The target is an RsaL-like HTH domain-containing protein from Rhodocyclales.

Target sequence: MARTSRQSHLSPAGLKAMRQQLGRNQRDFWSMFGVSQPLGSRFEKDITPSVPVAMLVWLRTHHKLSDHDLADALEALGIHPSAVNADRLAA

Starting nanobody, numbered sequentially along the chain: QVQLQESGGGLVQPGGSLRLSCAASGSISDFIVVGWYRQDPGKGRELVALIVGRRTKRYAGSVKGRFTISRDNAKNTVYLEMSSLKPEDTAVYYCNANLNYFGYSDSSFWGQGTQVTVSS

In silico complex, binder last:
């Protein structure tokens, strides 16, 4: 889906709009890029993400990467929750 | 909300095979992490098998080589193929599906469980 030319995808409003278009809350969206929810909230309000983060977000929101691709990378890099499977077992 | 329903459990002799199925009410293609857990009476739930992302599969050491997890997105179903079953595999088996990699509780869904009993 095309974005309007008036919104920069790197601006706080642009980042918020792109996340919302994917139907993701801040925690679920930003965590896939290694960004905490509080930091992601700041990116959507008043600070600019680093170029590597911005590039990944652009690729994801323009459907050049999927959440599955990001999960594959996180798993391969060994980036897991502190208690891998613990939250999945707490039910 | 997403609902998961397991089936395929039952009573089987040692050395036998079973195929568990987990049918989802929504599209499972959205789930980043899917898996099977099991629980013995009086004990905690333990991970059996997991699919992370597109390709990564992980297994508990006690089932590696005997169990295979798979997913069929067209059928909205996750499978656990169990072979060379042992009495120690007796448990209630639960399907789990997660919308994100980290398994946050409000994005994590569980089925009701299906009983597997392995006895001579």
């Amino acid at each position: 889906m095309a974005r309007t030319s008036r919104q920069s995808h790197l601006s706080p409003a642009g980042l918020k709009a792109m996340r919302q278009q994917l139907g993701r809350n801040q925690r679920d969206f930003w965590s896939m890029f290694g960004v905490s929810q509080p930091l992601g909230s700041r990116f959507e309000k008043d600070i600019t993400p680093s170029v590597p983060v911005a590039m990944l977000v652009w690729l994801r929101t323009h459907h050049k990467l999927s959440d599955h691709d990001l999960a594959d990378a996180l798993e391969a890099l060994g980036i897991h929750p502190s208690a891998v499977n613990a939250d999945r077992l707490a039910a | 909300q997403v609902q998961l329903q397991e089936s395929g459990g039952g009573l089987v002799q040692p050395g036998g095979s079973l195929r568990l199925s987990c049918a989802a009410s929504g599209s499972i293609s959205d789930f980043i992490v899917v898996g099977w857990y099991r629980q013995d009476p009086g004990k905690g739930r333990e991970l059996v098998a997991l699919i992370v992302g597109r390709r990564t599969k992980r297994y508990a050491g006690s089932v590696k080589g005997r169990f295979t997890i798979s997913r069929d997105n067209a059928k909205n179903t996750v499978y656990l193929e169990m072979s060379s079953l042992k009495p120690e595999d007796t448990a209630v088996y639960y399907c789990n599906a997660n919308l994100n990699y980290f398994g946050y509780s409000d994005s994590s869904f569980w089925g009701q469980g299906t009983q597997v009993t392995v006895s001579s």

Every structure and change in binding described here is computed, not measured.

Can a variant with V52->T, K57->T, R58->Y and Y104->S out-bind the starting design? In the binder's CDR2, V52 rests against target E75, R58 forms a salt bridge with it, and K57 has no lasting contact; in CDR3, Y104 leans on target R27. Yes, it can, by a large predicted margin, and it becomes the current lead.

T52 hydrogen-bonds to target E75 and S104 to target D28, Y58 lies against target H80 and P81, and T57 stays free. The binder shifts, giving up some bonds around target H68 while framework Y37 and L47 reach target A83. Small hydroxyl groups plausibly suit the two acids, but no single swap can take the credit.

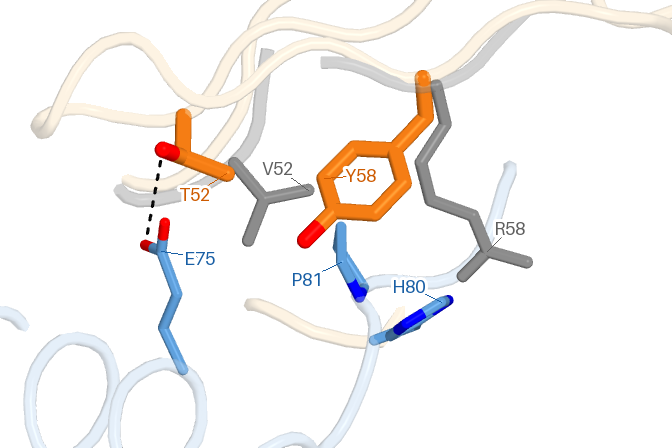
R58->Y and V52->T near target E75, H80 and P81, with the old binder laid onto the new pose; old side chains are gray, new ones orange and target residues blue. In every panel, a dashed line is a polar contact in that particular model; the text follows the consensus of the predictions, so the two can differ.

Does N100->M weaken predicted binding? This CDR3 asparagine touches target D28 and hydrogen-bonds to its backbone. No, it strengthens it, and this variant becomes the current lead. M100 spreads across target R24, D28 and M32, and binder G103 gains a backbone bond to target S82. A flexible, nonpolar chain probably covers this patch better than a short amide does.

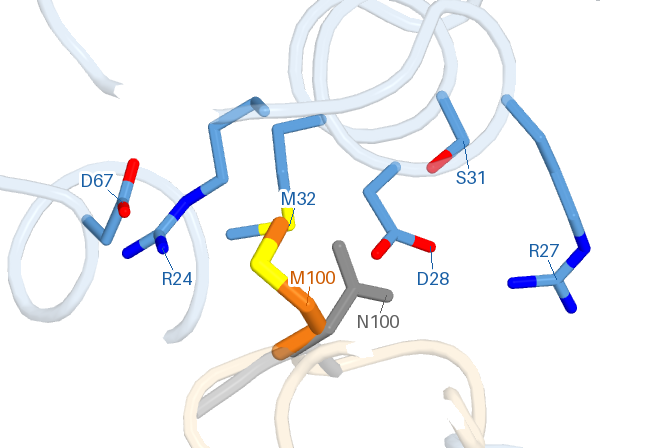
N100->M among target R24, R27, D28, S31, M32 and D67.

True or false: would S29->N, F31->P, T52->S and S104->N together favor binding over the current lead? In CDR1, the S29 backbone bonds to target H68, which F31 only grazes; T52 and S104 bond to target E75 and D28. False; they are predicted to disfavor it strongly. The variant cannot be placed reliably on the target. Proline may distort CDR1, or the bonds to the acids may suffer.

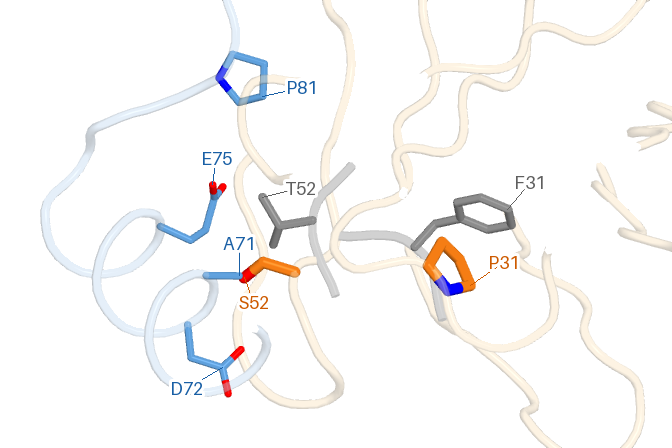
T52->S and F31->P, with target A71, D72, E75 and P81.

Can S105->Y, replacing a CDR3 serine that skims target V84, out-bind the current lead? No, it is predicted to fall far short. Y105 only brushes target R88 and L89, while binder residues 101 to 103 lose backbone bonds to target S82 and R27. The bulky ring probably disturbs the loop's shape.

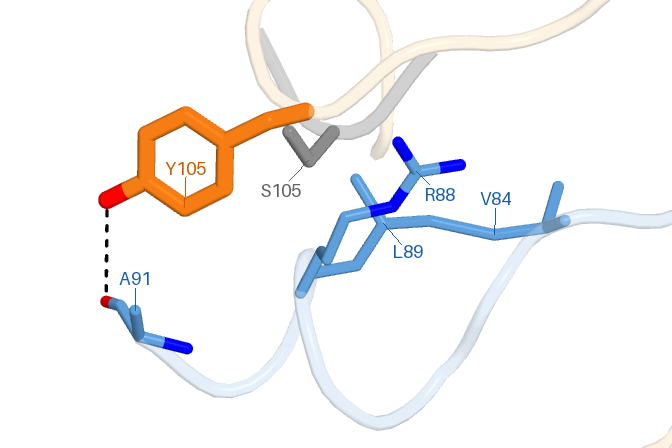
S105->Y near target V84, R88, L89 and A91.

Does combining T52->M, R54->I, N96->W and S107->D weaken predicted binding? In CDR2, T52 bonds to target E75 and R54 lies along target D72 and E75; in CDR3, N96 grazes target V84 and S107 bonds to target D28. Yes, greatly, and no dependable pose emerges. Nonpolar groups facing acids, and an aspartate facing target D28, are both plausible causes.

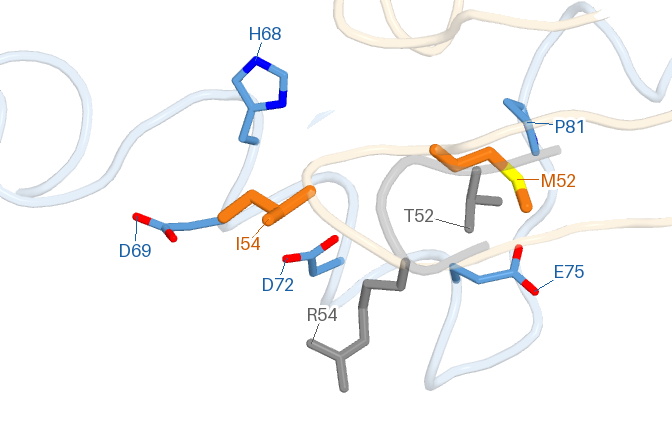
T52->M and R54->I, with target H68, D69, D72, E75 and P81.

True or false: would Y58->F, M100->R, Y101->E and F102->Y improve on the current lead? Y58 rests on target H80 and P81, and M100 on target R24, D28 and M32. CDR3's Y101 and F102 both nestle against target M32, L74 and I79, with Y101 also bonding to the backbones of target I79 and S82. False; predicted binding is far worse, and the binder's placement is uncertain. Putting charges into a largely nonpolar site is a likely cost.

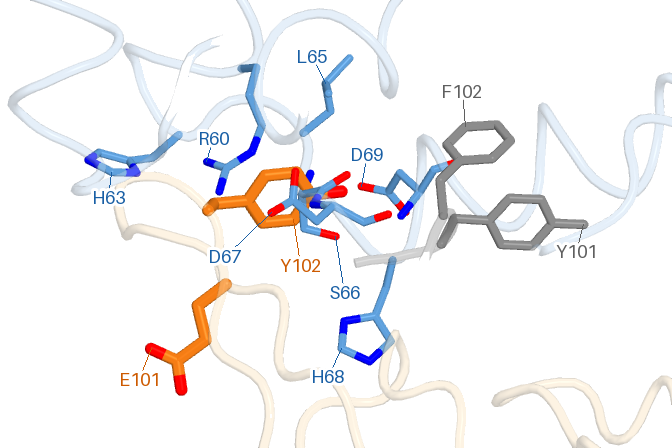
Y101->E and F102->Y, with the variant laid onto the earlier design's pose and target R60, H63 and L65 to D69 drawn.

Can G53->T, at a CDR2 position with no regular target contact, out-bind the current lead? No, the prediction is roughly a tie, and the swap is not kept. T53 just reaches target H68 and D72, apparently too lightly to matter.

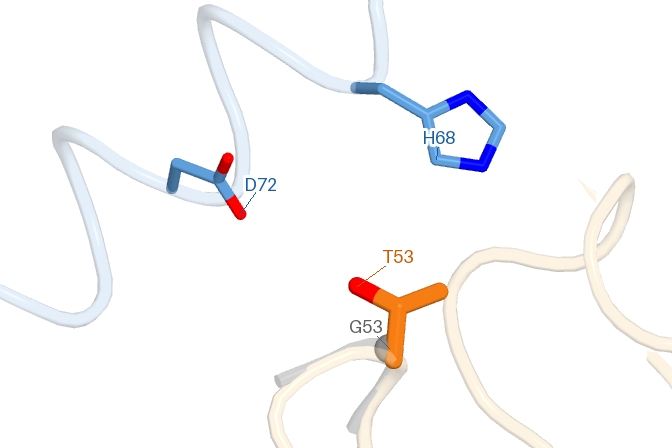
G53->T near target H68 and D72.

Does L50->S, replacing a CDR2 leucine that sits against target P81, weaken predicted binding? Yes, it does, sharply. No trustworthy pose is found. Serine is small and polar, so it probably leaves a gap beside the proline ring; the leucine may also support neighboring binder side chains.

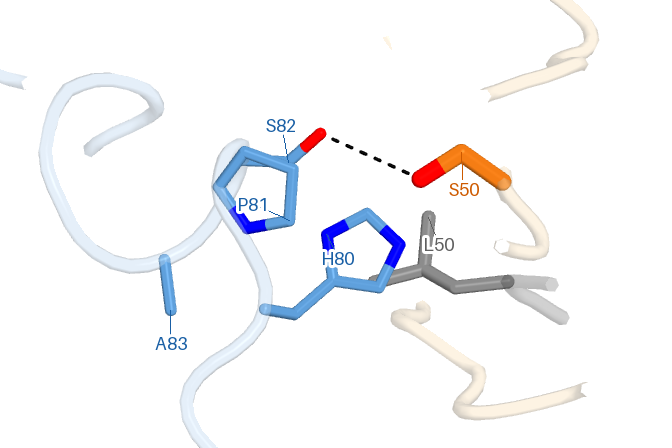
L50->S beside target H80, P81, S82 and A83.

True or false: would D30->E, in CDR1 where aspartate brushes target H68, favor binding? False; predicted binding is about the same, and D30 stays. Glutamate keeps the charge and the same glancing contact, so its extra length seems to add nothing.

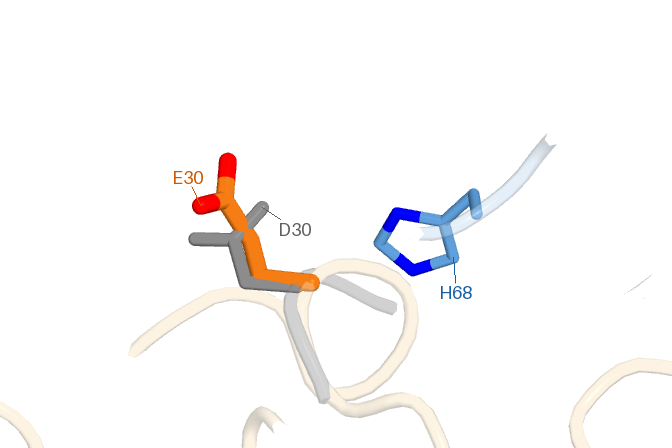
D30->E near target H68.

Can S29->T, at the CDR1 position whose backbone bonds to target H68, out-bind the current lead? No, it ties in the prediction and is not carried forward. T29 keeps the bond, which runs through the main chain and presumably gains nothing from an added methyl group.

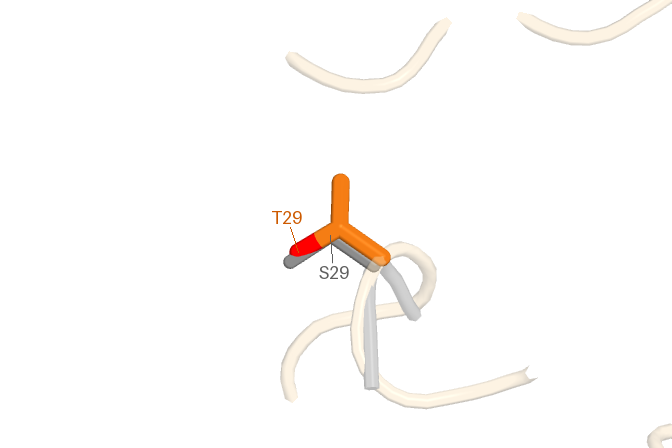
S29->T, with no target residue close enough to be drawn.

Does the set T56->V, N98->S, G103->D and S104->Y weaken predicted binding? CDR2's T56 bonds to target E75. In CDR3, N98 skims target V84, the G103 backbone bonds to target R27 and S82, and S104 bonds to target D28. Yes, by a wide margin.

V56 touches target E75 but cannot bond to it, and S98 loses contact. D103 brings negative charge close to target D28, while Y104 lies on target R27 and S82 and bonds to D28 through the backbone. The pose shifts and framework contacts loosen. Charge repulsion and the lost hydroxyl at 56 may both contribute.

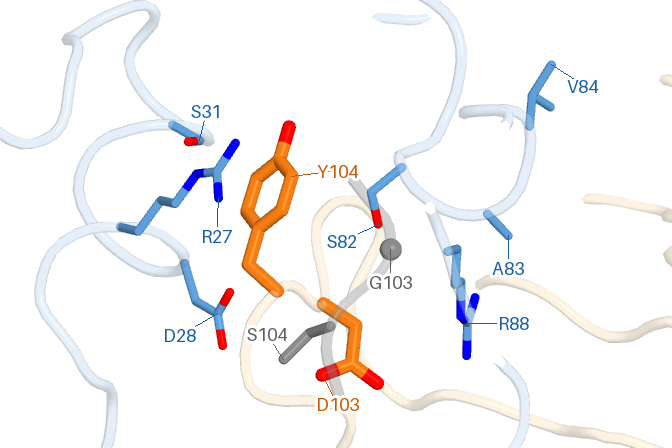
G103->D and S104->Y among target R27, D28, S31, S82, A83, V84 and R88.

True or false: would D30->Y, F31->Y, S104->V and S107->Y favor binding? The two CDR1 residues lightly touch target H68, and both serines bond to target D28. False; they are expected to disfavor it heavily. Y30 gains a backbone bond to target H68, Y31 still grazes it, V104 skims target R27, and Y107 reaches target G23 and R24. Binder D106 picks up a backbone bond to target D28, but this probably cannot offset losing both serine bonds and backbone bonds at binder residues 101 to 103.

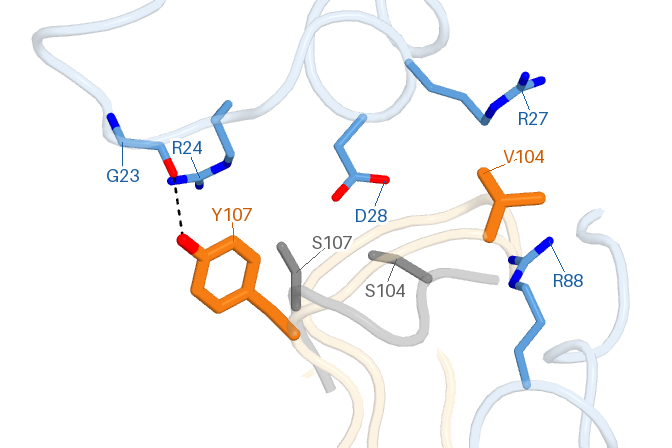
S104->V and S107->Y, with target G23, R24, R27, D28 and R88.

Can a CDR3 carrying L99->T, G103->Y, S104->G and S108->L out-bind the current lead? L99 brushes target R24 and D67, G103 bonds to target R27 and S82, S104 bonds to target D28, and S108 grazes target V84. No, it falls far short in the prediction. Y103 holds target S82 but not R27, G104 loses the D28 bond, T99 only skims target R24, and L108 has no stable partner. The binder shifts, and its Y37 releases target A83 and V84. A reshaped loop is a likely explanation.

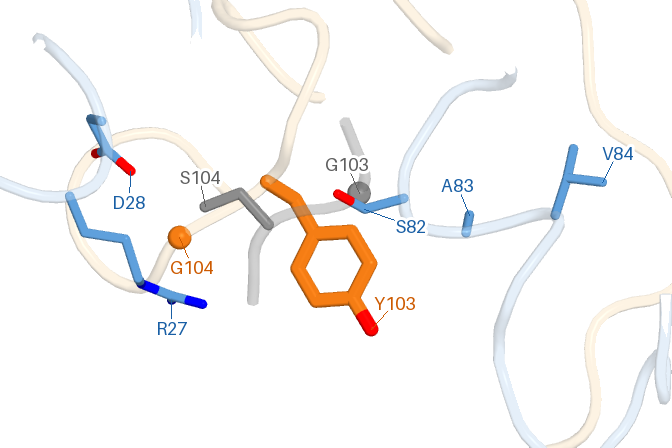
G103->Y and S104->G near target R27, D28, S82, A83 and V84.

Does S108->E, at a CDR3 serine just within reach of target V84, weaken predicted binding? Yes, severely. E108 finds no lasting partner and the pose moves. Binder Y58 gains a bond to target H80, but binder Y37 loses target A83 and V84, and G103 loses target R27. The serine's faint contact does not explain so large an effect; it may help shape the loop.

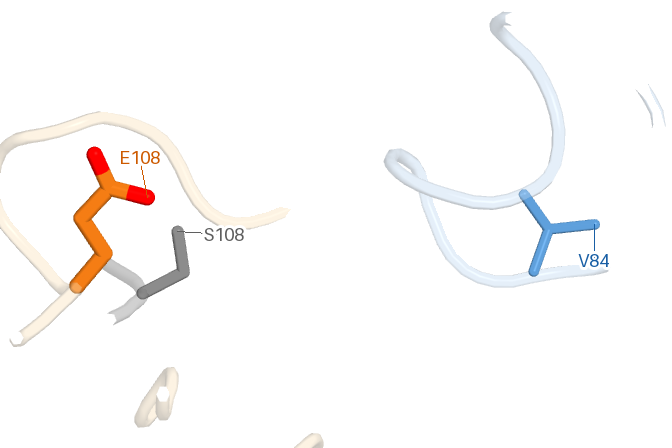
S108->E near target V84.

True or false: would D30->L, N98->L, S104->L and S107->N improve on the current lead? D30 and N98 make passing contact with target H68 and V84, respectively, and the serines bond to target D28. False; predicted binding is much poorer, with no reliable arrangement on the target. Replacing both hydroxyl partners of that aspartate is a plausible cause, though the other swaps may contribute.

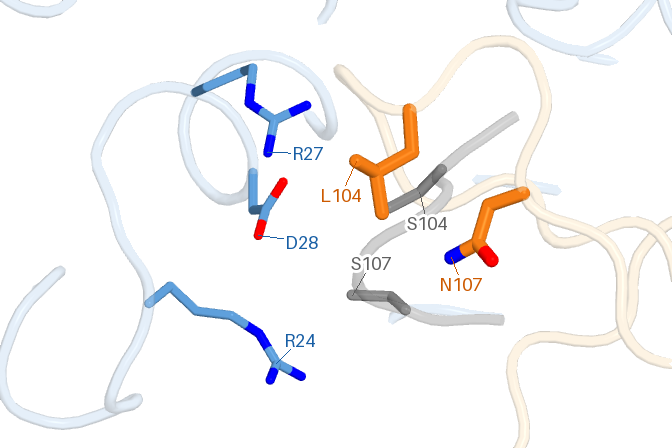
S104->L and S107->N, with target R24, R27 and D28.

Can T52->Y, N96->W, Y101->V and F102->Y out-bind the current lead? T52 bonds to target E75, N96 skims target V84, and Y101 and F102 cover the patch around target M32, L74 and I79. No, the variant is predicted to trail badly.

V101 keeps only target M32, P81 and the backbone bond to S82, while Y102 takes over part of the vacated surface. Y52 still bonds to target E75 and reaches P81 and V84, and W96 brushes target A83. The pose shifts, costing binder Y37 its contacts. Valine is probably too small to stand in for the tyrosine, though these swaps cannot be separated.

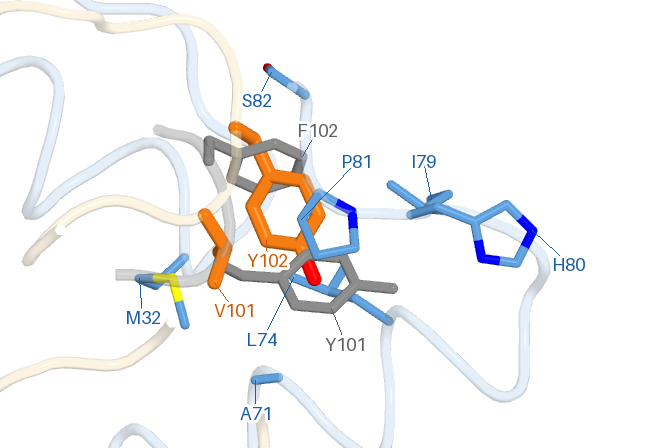
F102->Y and Y101->V among target M32, A71, L74 and I79 to S82.

Does the combination Y58->M, M100->S, Y101->H and S105->V weaken predicted binding? Y58 lies on target H80 and P81, M100 and Y101 share target M32 among their broad contacts, and S105 grazes target V84. Yes, drastically, and the complex cannot be modelled with confidence. Smaller, more polar residues at 100 and 101 probably give up too much nonpolar contact.

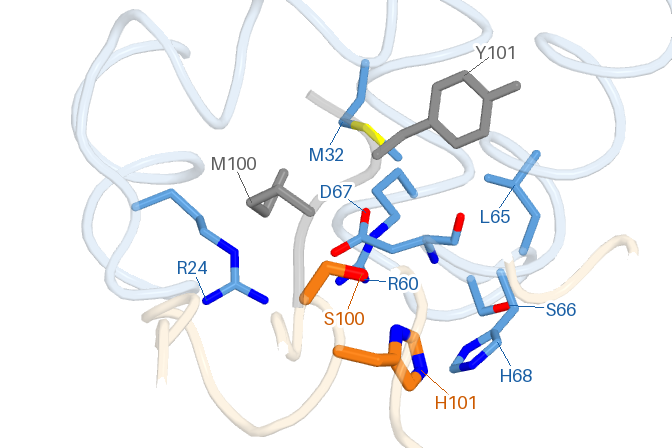
Y101->H and M100->S, with the variant laid onto the earlier design's pose and target R24, M32, R60 and L65 to H68 drawn.

True or false: would S104->H, replacing a serine bonded to target D28, favor binding? False; it is predicted to disfavor it strongly, leaving no convincing pose. Histidine can donate a hydrogen bond, but its ring probably cannot match serine's short reach. This fits the other variants at 104, which suggest that both small size and a hydroxyl matter.

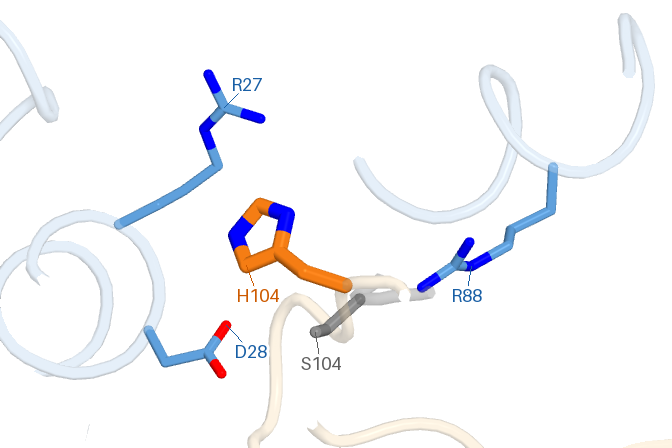
S104->H near target R27, D28 and R88.

The best design overall carries V52->T, K57->T, R58->Y, N100->M and Y104->S. Its predicted binding is far better than the start's, and its interface is modelled with moderate confidence.

Final sequence: QVQLQESGGGLVQPGGSLRLSCAASGSISDFIVVGWYRQDPGKGRELVALITGRRTTYYAGSVKGRFTISRDNAKNTVYLEMSSLKPEDTAVYYCNANLMYFGSSDSSFWGQGTQVTVSS

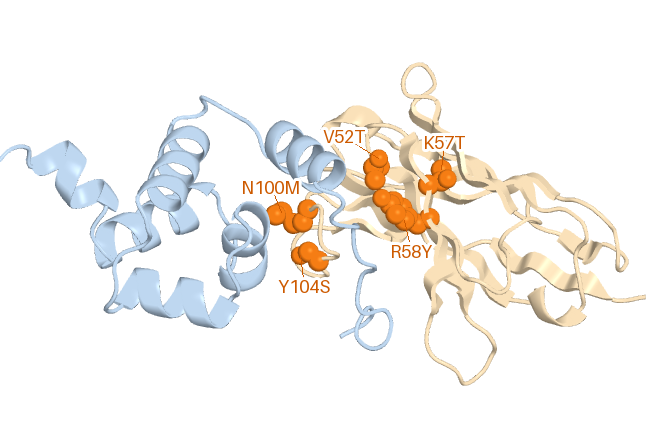
The final complex, with the target pale blue, the binder pale orange and side chains that differ from the start as orange spheres.

The predictions favor a nonpolar, aromatic center in CDR3: binder M100, Y101 and F102 against target M32, with the two rings extending to target L74 and I79. Binder L50 and Y58 add cover at target P81, and framework Y37 and L47 meet target A83. Around this center, they favor small hydroxyl side chains facing the target's acids: T52 and T56 for E75, and S104 and S107 for D28. Glycine at 103 and serines at 105 and 108 appear to preserve the loop's backbone bonds to target R27 and S82. Support is most direct at binder positions 50, 100, 104, 105 and 108, each changed alone, while modest swaps at 29, 30 and 53 make little difference.

The predictions argue against shrinking or charging the nonpolar center, placing acids near target D28 or at binder position 108, and crowding binder positions 103 to 105 with bulky side chains.